Q: What surface does this 72-residue minibinder cover on its target, a four helix bundle protein?

The target sequence is: MGGVRKHHDLLVWQHSMELVEHIYALTHTFPRSEQFCLISQMRRAAVSVPSNIAEGAARESNLEFKHFLVIARGSLSELETQLMLADKLGFCSNTKPHMDRLEVIFALLGGLIRKLNNASSPHT

The starting binder is: MLYRIVIAYRDKETGSAEVRVREVDEATLDRIRAEAEGYDENDEDVQVPVIDENENIYPLPEDVLERLLARQ

In silico complex, binder last:
Amino acid sequence: MGGVRKHHDLLVWQHSMELVEHIYALTHTFPRSEQFCLISQMRRAAVSVPSNIAEGAARESNLEFKHFLVIARGSLSELETQLMLADKLGFCSNTKPHMDRLEVIFALLGGLIRKLNNASSPHT
Amino acid sequence: MLYRIVIAYRDKETGSAEVRVREVDEATLDRIRAEAEGYDENDEDVQVPVIDENENIYPLPEDVLERLLARQ
């Protein structure tokens, strides 16, 4: 008998789900010429963050969970770069709220990865 | 002197996650750090992790944080 999915209760997953909504809204305002360039790339990177958190949380080992969290962190780093590019290219005018949310997710991923590293130690 | 903190809220009524930026004095920041030592950001009671300028996480229940901020 199944229970509530564990990643639904993770703050990092909840914040990353909200990030996806905001990136879709943001990129909706970009020039249509970016549909298959920056728009699609940013949306793919954004979706990858909560997707990898969820996949890692569904695994049974801390090592596998950490692996997917590292992938999620990589996608978040890619999105940060793309957000900075969008600002630099003049596609958006105020990235601060998005950067604040990225900061939260980076911190929560880092904390969780560190916790999983410590849990694997044989010298607890 | 004021320090920037970022607060990672979860809105239990809507299920949305909200980010709020605050400025706090050093005494308040020190109390936040001290209170957080008893919590883990994955605890069911933690709803508002506080993140300082160095991305350190100070996990707190929302009612604890609000009491600390009210003392400022």
């Amino acid at each position: 008998m199944g229970g509530v999915r564990k990643h639904h209760d993770l703050l990092v997953w909840q914040h990353s789900m909200e990030l996806v909504e905001h990136i879709y809204a943001l990129t909706h305002t970009f020039p249509r010429s970016e549909q298959f360039c920056l728009i699609s790339q940013m949306r793919r990177a954004a979706v990858s963050v909560p997707s990898n958190i969820a996949e890692g949380a569904a695994r049974e080992s801390n090592l596998e969970f950490k692996h997917f969290l590292v992938i999620a962190r990589g996608s978040l780093s890619e999105l940060e770069t793309q957000l900075m590019l969008a600002d630099k290219l003049g596609f958006c005018s105020n990235t601060k709220p998005h950067m604040d949310r990225l900061e939260v997710i980076f911190a929560l991923l880092g904390g969780l990865i560190r916790k999983l590293n410590n849990a694997s130690s044989p010298h607890t | 002197m004021l320090y920037r903190i970022v607060i990672a809220y979860r809105d239990k009524e809507t299920g949305s996650a909200e980010v709020r930026v605050r400025e706090v004095d050093e005494a308040t920041l020190d109390r936040i750090r001290a209170e957080a030592e008893g919590y883990d950001e994955n605890d069911e009671d933690v709803q508002v992790p506080v993140i300082d300028e160095n991305e350190n996480i100070y996990p707190l229940p929302e009612d604890v944080l609000e009491r600390l901020l009210a003392r400022q």

A: It covers a helical face where the target's L11, V104, A107 and L108 form a nonpolar patch, bordered by Q14, H15, D100, R101 and E103. The binder lays its strands across this face. All structures and binding effects here are computed, and none has been checked by experiment.

Q: Would E18L+E41D in the binder disrupt binding?

A: Yes, predicted binding falls sharply. Binder E18 only brushes the target's H15 and R101, and loop residue E41 grazes its L11, G111, L112 and K115. The mutant cannot be placed reliably, and such faint contacts don't explain the loss.

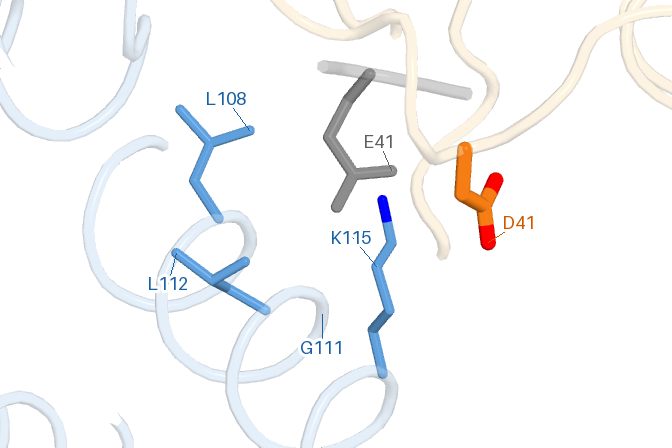
E41D is overlaid on the earlier pose, with the old side chain gray, the new one orange, and target L108, G111, L112 and K115 blue. In every panel, a dashed line is a polar contact in that particular model; a bond that most other predictions lack is treated as absent in the text.

Q: I'm deciding whether to order V46R+I57K. Does it bind better or worse than the running best, the starting design?

A: Much worse, by prediction. Binder V46, in a loop, has no lasting target contact, but I57 on strand 4 rests against the target's A107 and L108. No dependable pose emerges. A charge on that nonpolar patch is a likely cause, though the changes aren't separated.

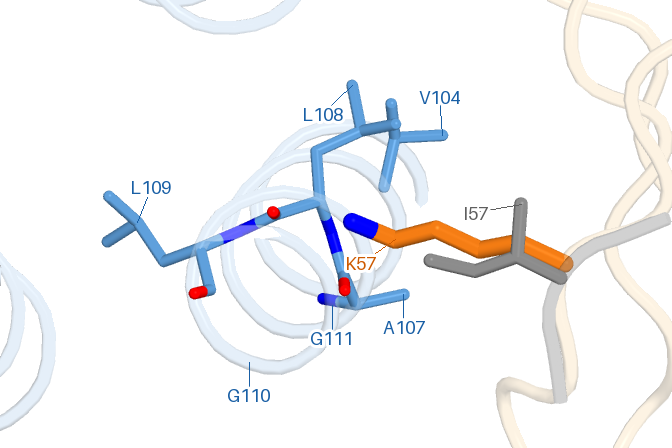
I57K is overlaid on the earlier pose near target V104, A107 and L108.

Q: For P49Y+I51V, which way does binding move?

A: Steeply downward in the model, with no clear placement. On strand 3, P49 meets target L11, and I51 covers target V104 and A107. Tyrosine may crowd the first site, while the shorter valine may underfill the second.

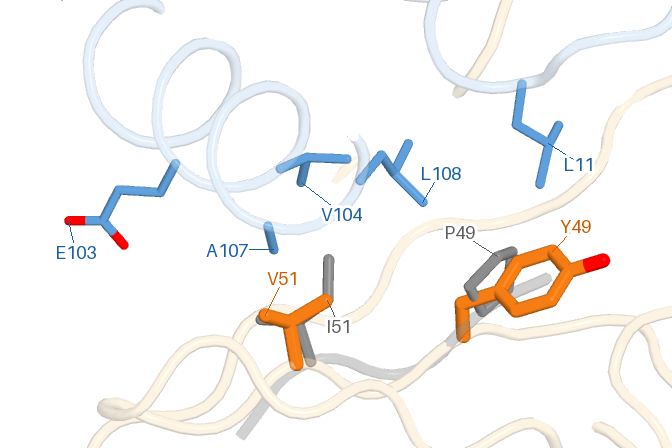
P49Y+I51V is shown with target L11, V104, A107 and L108.

Q: Would R10M+I57E disrupt binding?

A: Yes, severe disruption is predicted. R10 on strand 1 lies against target L11 and Q14 and hydrogen-bonds to the latter. The mutant's pose is uncertain, but methionine lacks arginine's hydrogen-bond donors, and glutamate would bring a charge to target A107 and L108. Either could hurt.

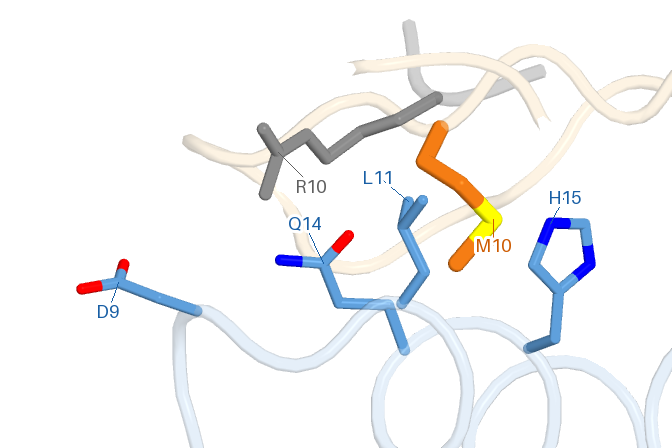
R10M is overlaid on the earlier pose beside target L11, Q14 and H15.

Q: Does S16R+E55R bind better or worse than the running best?

A: Better; predicted binding improves, and this becomes the running best. On strand 2, S16 hardly reaches the target's E18, whereas R16 lies against it and forms salt bridges with both it and target E21. On strand 4, E55 only skims target E103, F106 and A107, whereas R55 bridges to E103 and rests on the other two. Long, positive side chains plausibly suit these acidic edges, though neither change can be credited alone. The gain comes despite three lost contacts: binder R4's bridge to target E103, binder Y9's backbone hydrogen bond to target H15, and binder R10's packing against target L11.

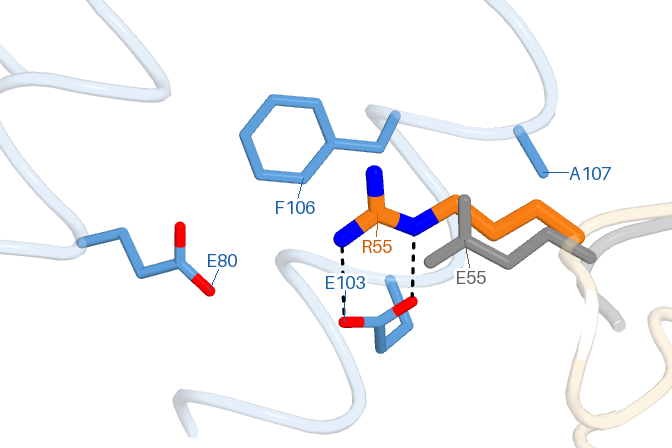
E55R is shown with target E80, E103, F106 and A107.

Q: With those arginines kept, which direction does E18F+V19K take binding?

A: Far downward, the prediction says, leaving no trustworthy pose. Binder E18 is marginal to the interface, but its strand 2 neighbour V19 sits against target R101 and V104. Lysine there would put a positive charge beside an arginine and a nonpolar side chain, a probable mismatch, although the phenylalanine may contribute.

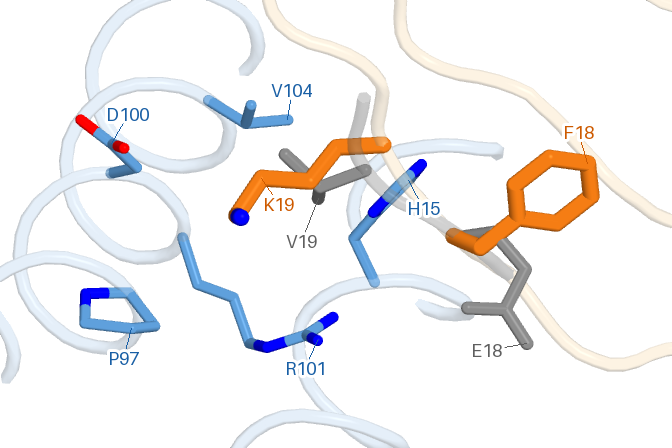
E18F+V19K is shown with target H15, D100, R101 and V104.

Q: Would V19L+R55D disrupt binding?

A: Yes, modelled binding drops heavily and the placement is unresolved. Aspartate would replace R55's salt bridge with a like charge near target E103. Leucine may also fit less well than valine against target R101 and V104.

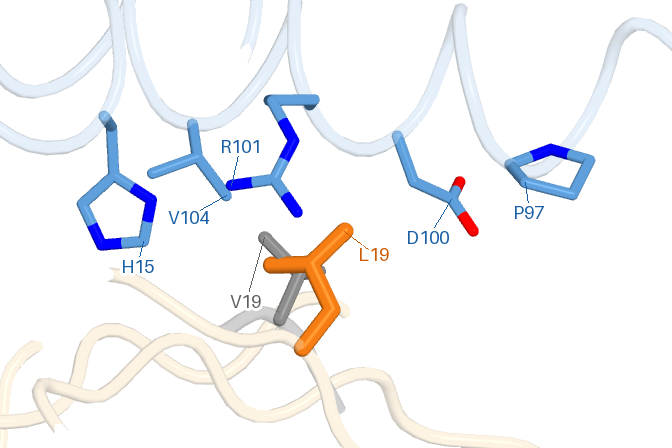
V19L is shown with target D100, R101 and V104.

Q: Suppose I order A8W+R55I. Is it better or worse than the running best?

A: It is expected to bind much worse, with no settled pose. A8 on strand 1 fits against target H15 and V104, where tryptophan probably lacks room. Isoleucine also cannot keep R55's bridge to target E103.

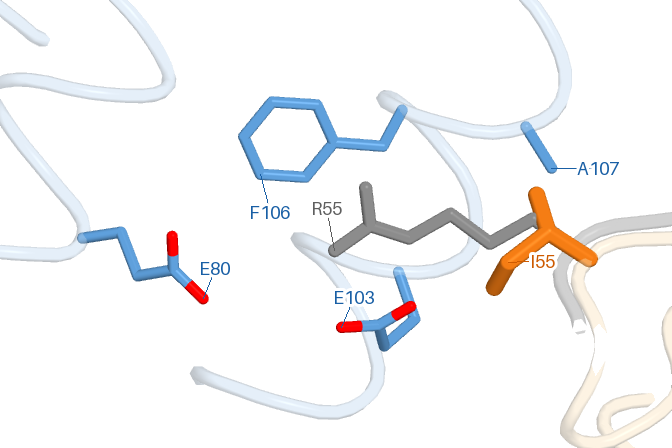
R55I is overlaid on the earlier pose near target E103, F106 and A107.

Q: For A17L+I51E, what is the direction of any change in binding?

A: Sharply downward, as computed, and the binder has no reliable position. A17 on strand 2 nestles against target Q14 and H15, its backbone hydrogen-bonding to target R101. Leucine might push that strand away, while glutamate at 51 would set a charge against the target's nonpolar V104 and A107.

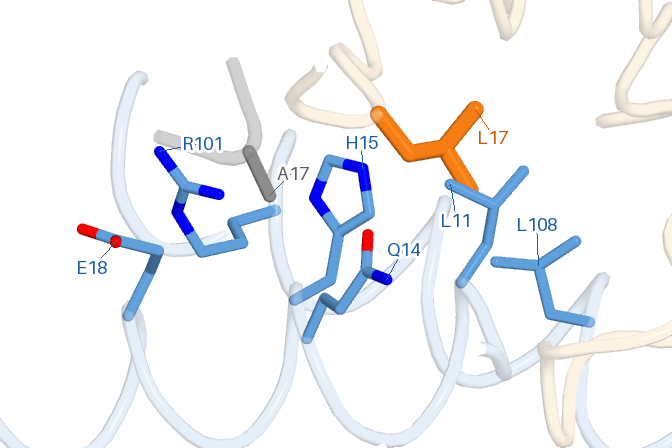
A17L is overlaid on the earlier pose near target Q14, H15 and R101.

Q: Would P49I alone disrupt binding?

A: Yes, the predicted loss is large. In the running best, P49 touches both L11 and L108 of the target. Isoleucine is also nonpolar, yet gives no convincing pose, which suggests that proline's compact ring or its backbone constraint matters here.

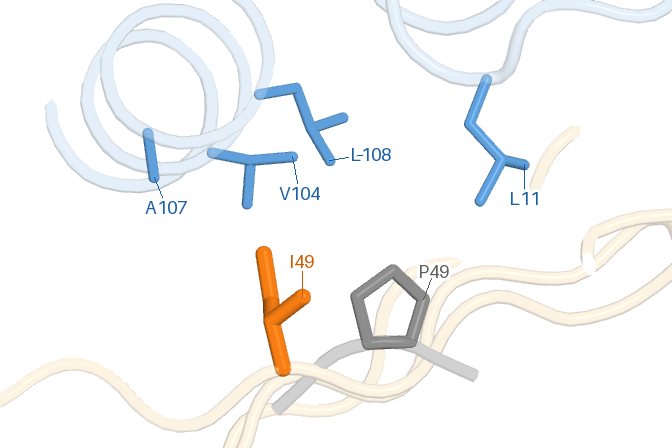
P49I is overlaid on the earlier pose beside target L11, V104, A107 and L108.

Q: Does R10L+E41R bind better or worse than the running best?

A: Far worse in the model. Binder R10 leans on target Q14, while E41 scarcely reaches target G111. Leucine may suit the polar glutamine poorly, but without a dependable mutant pose, these contacts leave the size of the loss unexplained.

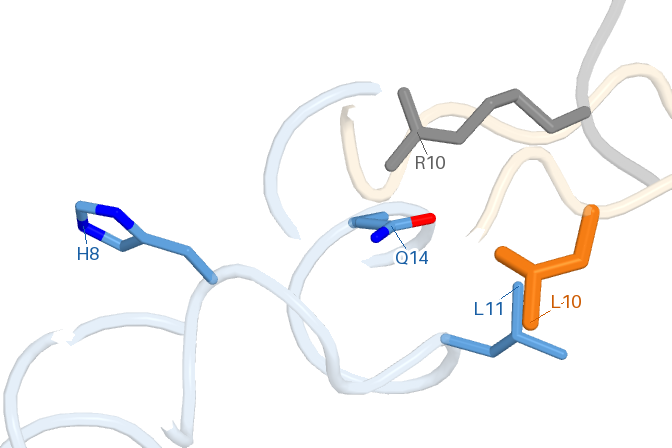
R10L is overlaid on the earlier pose near target H8, L11 and Q14.

Q: Which way does V6L move binding?

A: Upward: predicted binding improves, and V6L joins the running best. V6 on strand 1 contacts target V104; leucine keeps that contact and also reaches target D100. Its extra length probably fills space at the edge of the nonpolar patch.

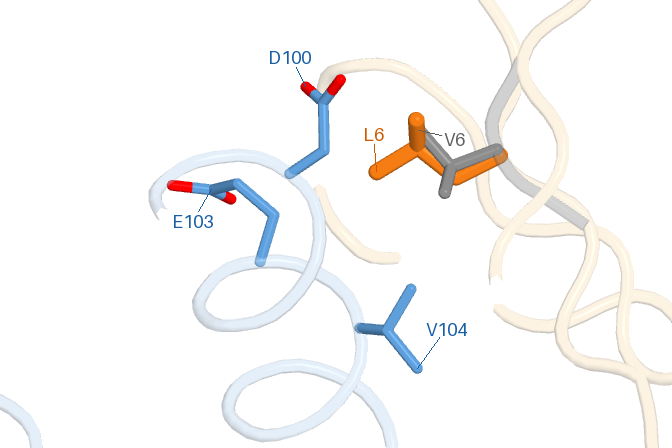
V6L is shown with target D100, E103 and V104.

Q: Would R55F+I57Q disrupt binding?

A: Yes, a large drop is predicted. F55 lies against target E103 and A107 but loses the salt bridge and the contact with target F106. Q57 still meets target L108 but lets go of A107. Binder N42 gains a hydrogen bond to target K115, apparently too little to offset the lost charge pairing and nonpolar coverage.

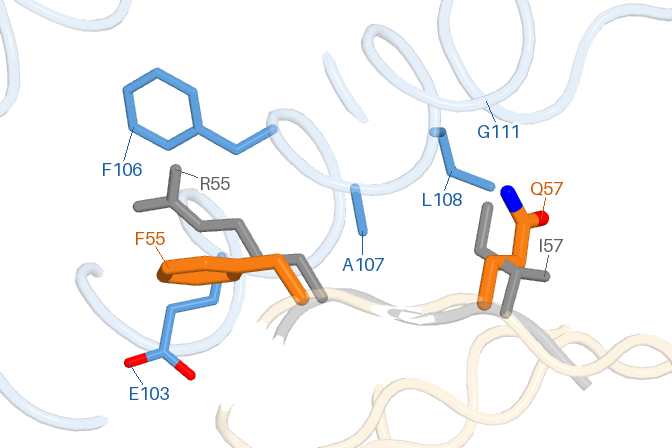
R55F+I57Q is shown with target E103, F106, A107 and L108.

Q: If I order L6T+I57V, should I expect better or worse binding than the running best?

A: Much worse, by prediction. T6 keeps target V104 but loses D100, and V57 keeps target A107 but loses L108. Both side chains are shorter and threonine is more polar, so thinner packing is a reasonable explanation, with each change's share unknown.

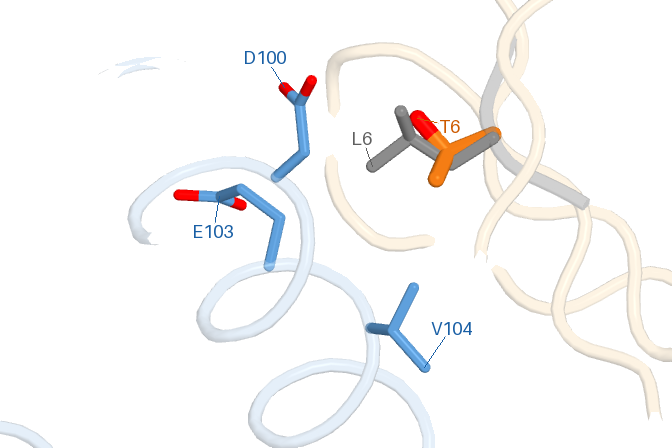
L6T is shown with target D100, E103 and V104.

Q: For D30N, does binding move in either direction?

A: No, computed binding is about the same, and the running best keeps D30. This position lies in the binder's first helix, where neither aspartate nor asparagine makes steady contact with the target.

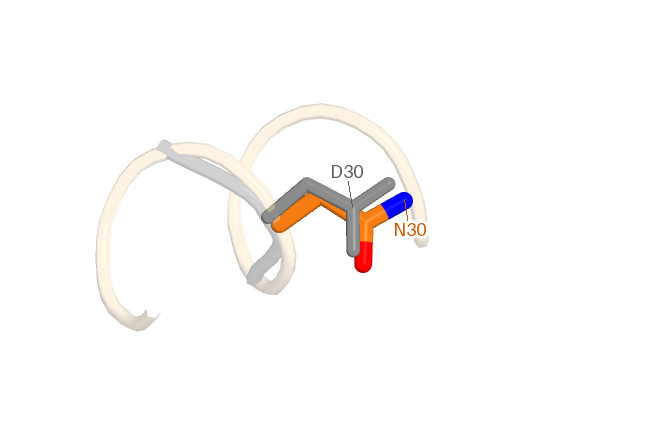
D30N is shown with no target residue close enough to draw.

Q: Would A17G+R55D disrupt binding?

A: Yes, modelled binding deteriorates greatly. Glycine loses A17's packing against target Q14 and H15 and its backbone hydrogen bond to target R101, perhaps through lost bulk and added flexibility. D55 sits against the like-charged target E103 and no longer covers F106 or A107. Binder I57 also slips off target L108. Both changes plausibly contribute.

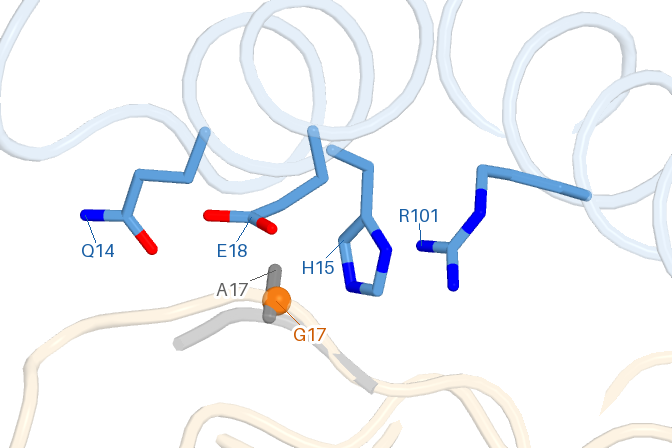
A17G is shown with target Q14, H15, E18 and R101.

Q: Does A8S+N42D bind better or worse than the running best?

A: Better; binding is predicted to improve, and both changes are kept. S8 retains alanine's contact with target H15 and adds a hydrogen bond to it. Loop position 42 only grazes target K115 before and after, though aspartate offers a complementary charge. Elsewhere, binder E18 gains a salt bridge to target R101. Serine's small polar group is a plausible contributor, but its effect isn't isolated.

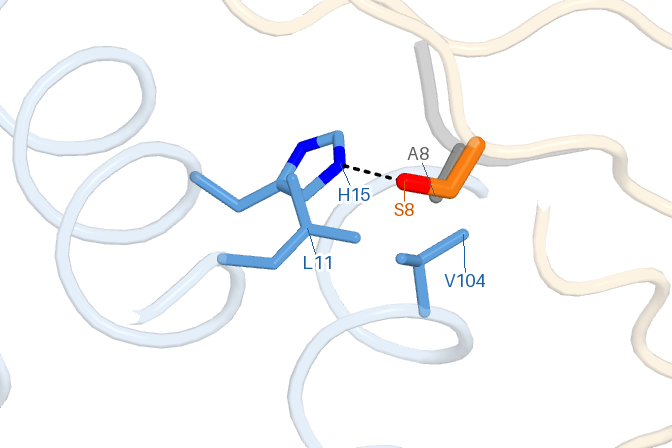
A8S is shown with target L11, H15 and V104.

Q: Which design ranks best overall?

A: The one carrying V6L+A8S+S16R+N42D+E55R. It is predicted to bind far better than the start, with a confidently modelled interface.

Its sequence is: MLYRILISYRDKETGRAEVRVREVDEATLDRIRAEAEGYDEDDEDVQVPVIDENRNIYPLPEDVLERLLARQ

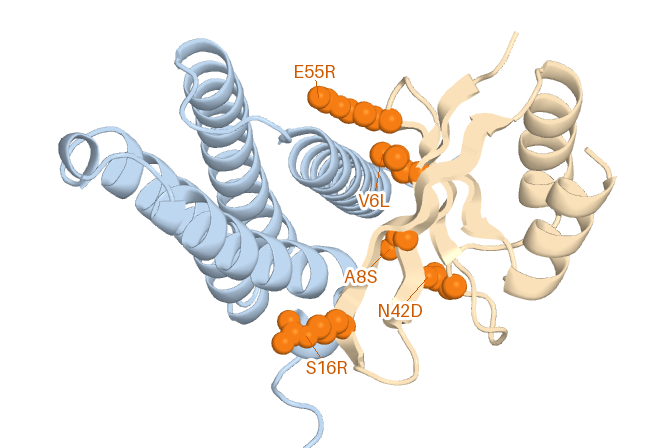
The whole final complex is shown with the target pale blue, the binder pale orange, and side chains that differ from the start as orange spheres.

Q: What does this target want from a binder?

A: The predictions favor closely fitted nonpolar side chains over the central patch: binder L6 and V19 on target V104, P49 on target L11 and L108, and I51 and I57 across target V104, A107 and L108. Beside the target's Q14 and H15, they favor small residues, binder S8 and A17, with R10 supplying a hydrogen bond to Q14.

Around the edge, they favor opposite charges: binder R16 with target E18 and E21, binder R55 with target E103, binder R4 with target D100, and binder E18 with target R101.

They disfavor isoleucine in place of binder P49. With less certainty, because the changes come in pairs, they also argue against charges at binder positions 19, 51 and 57, bulk at 8 and 17, glycine at 17, shorter side chains at 6, 51 and 57, and giving up the arginine at 10 or 55.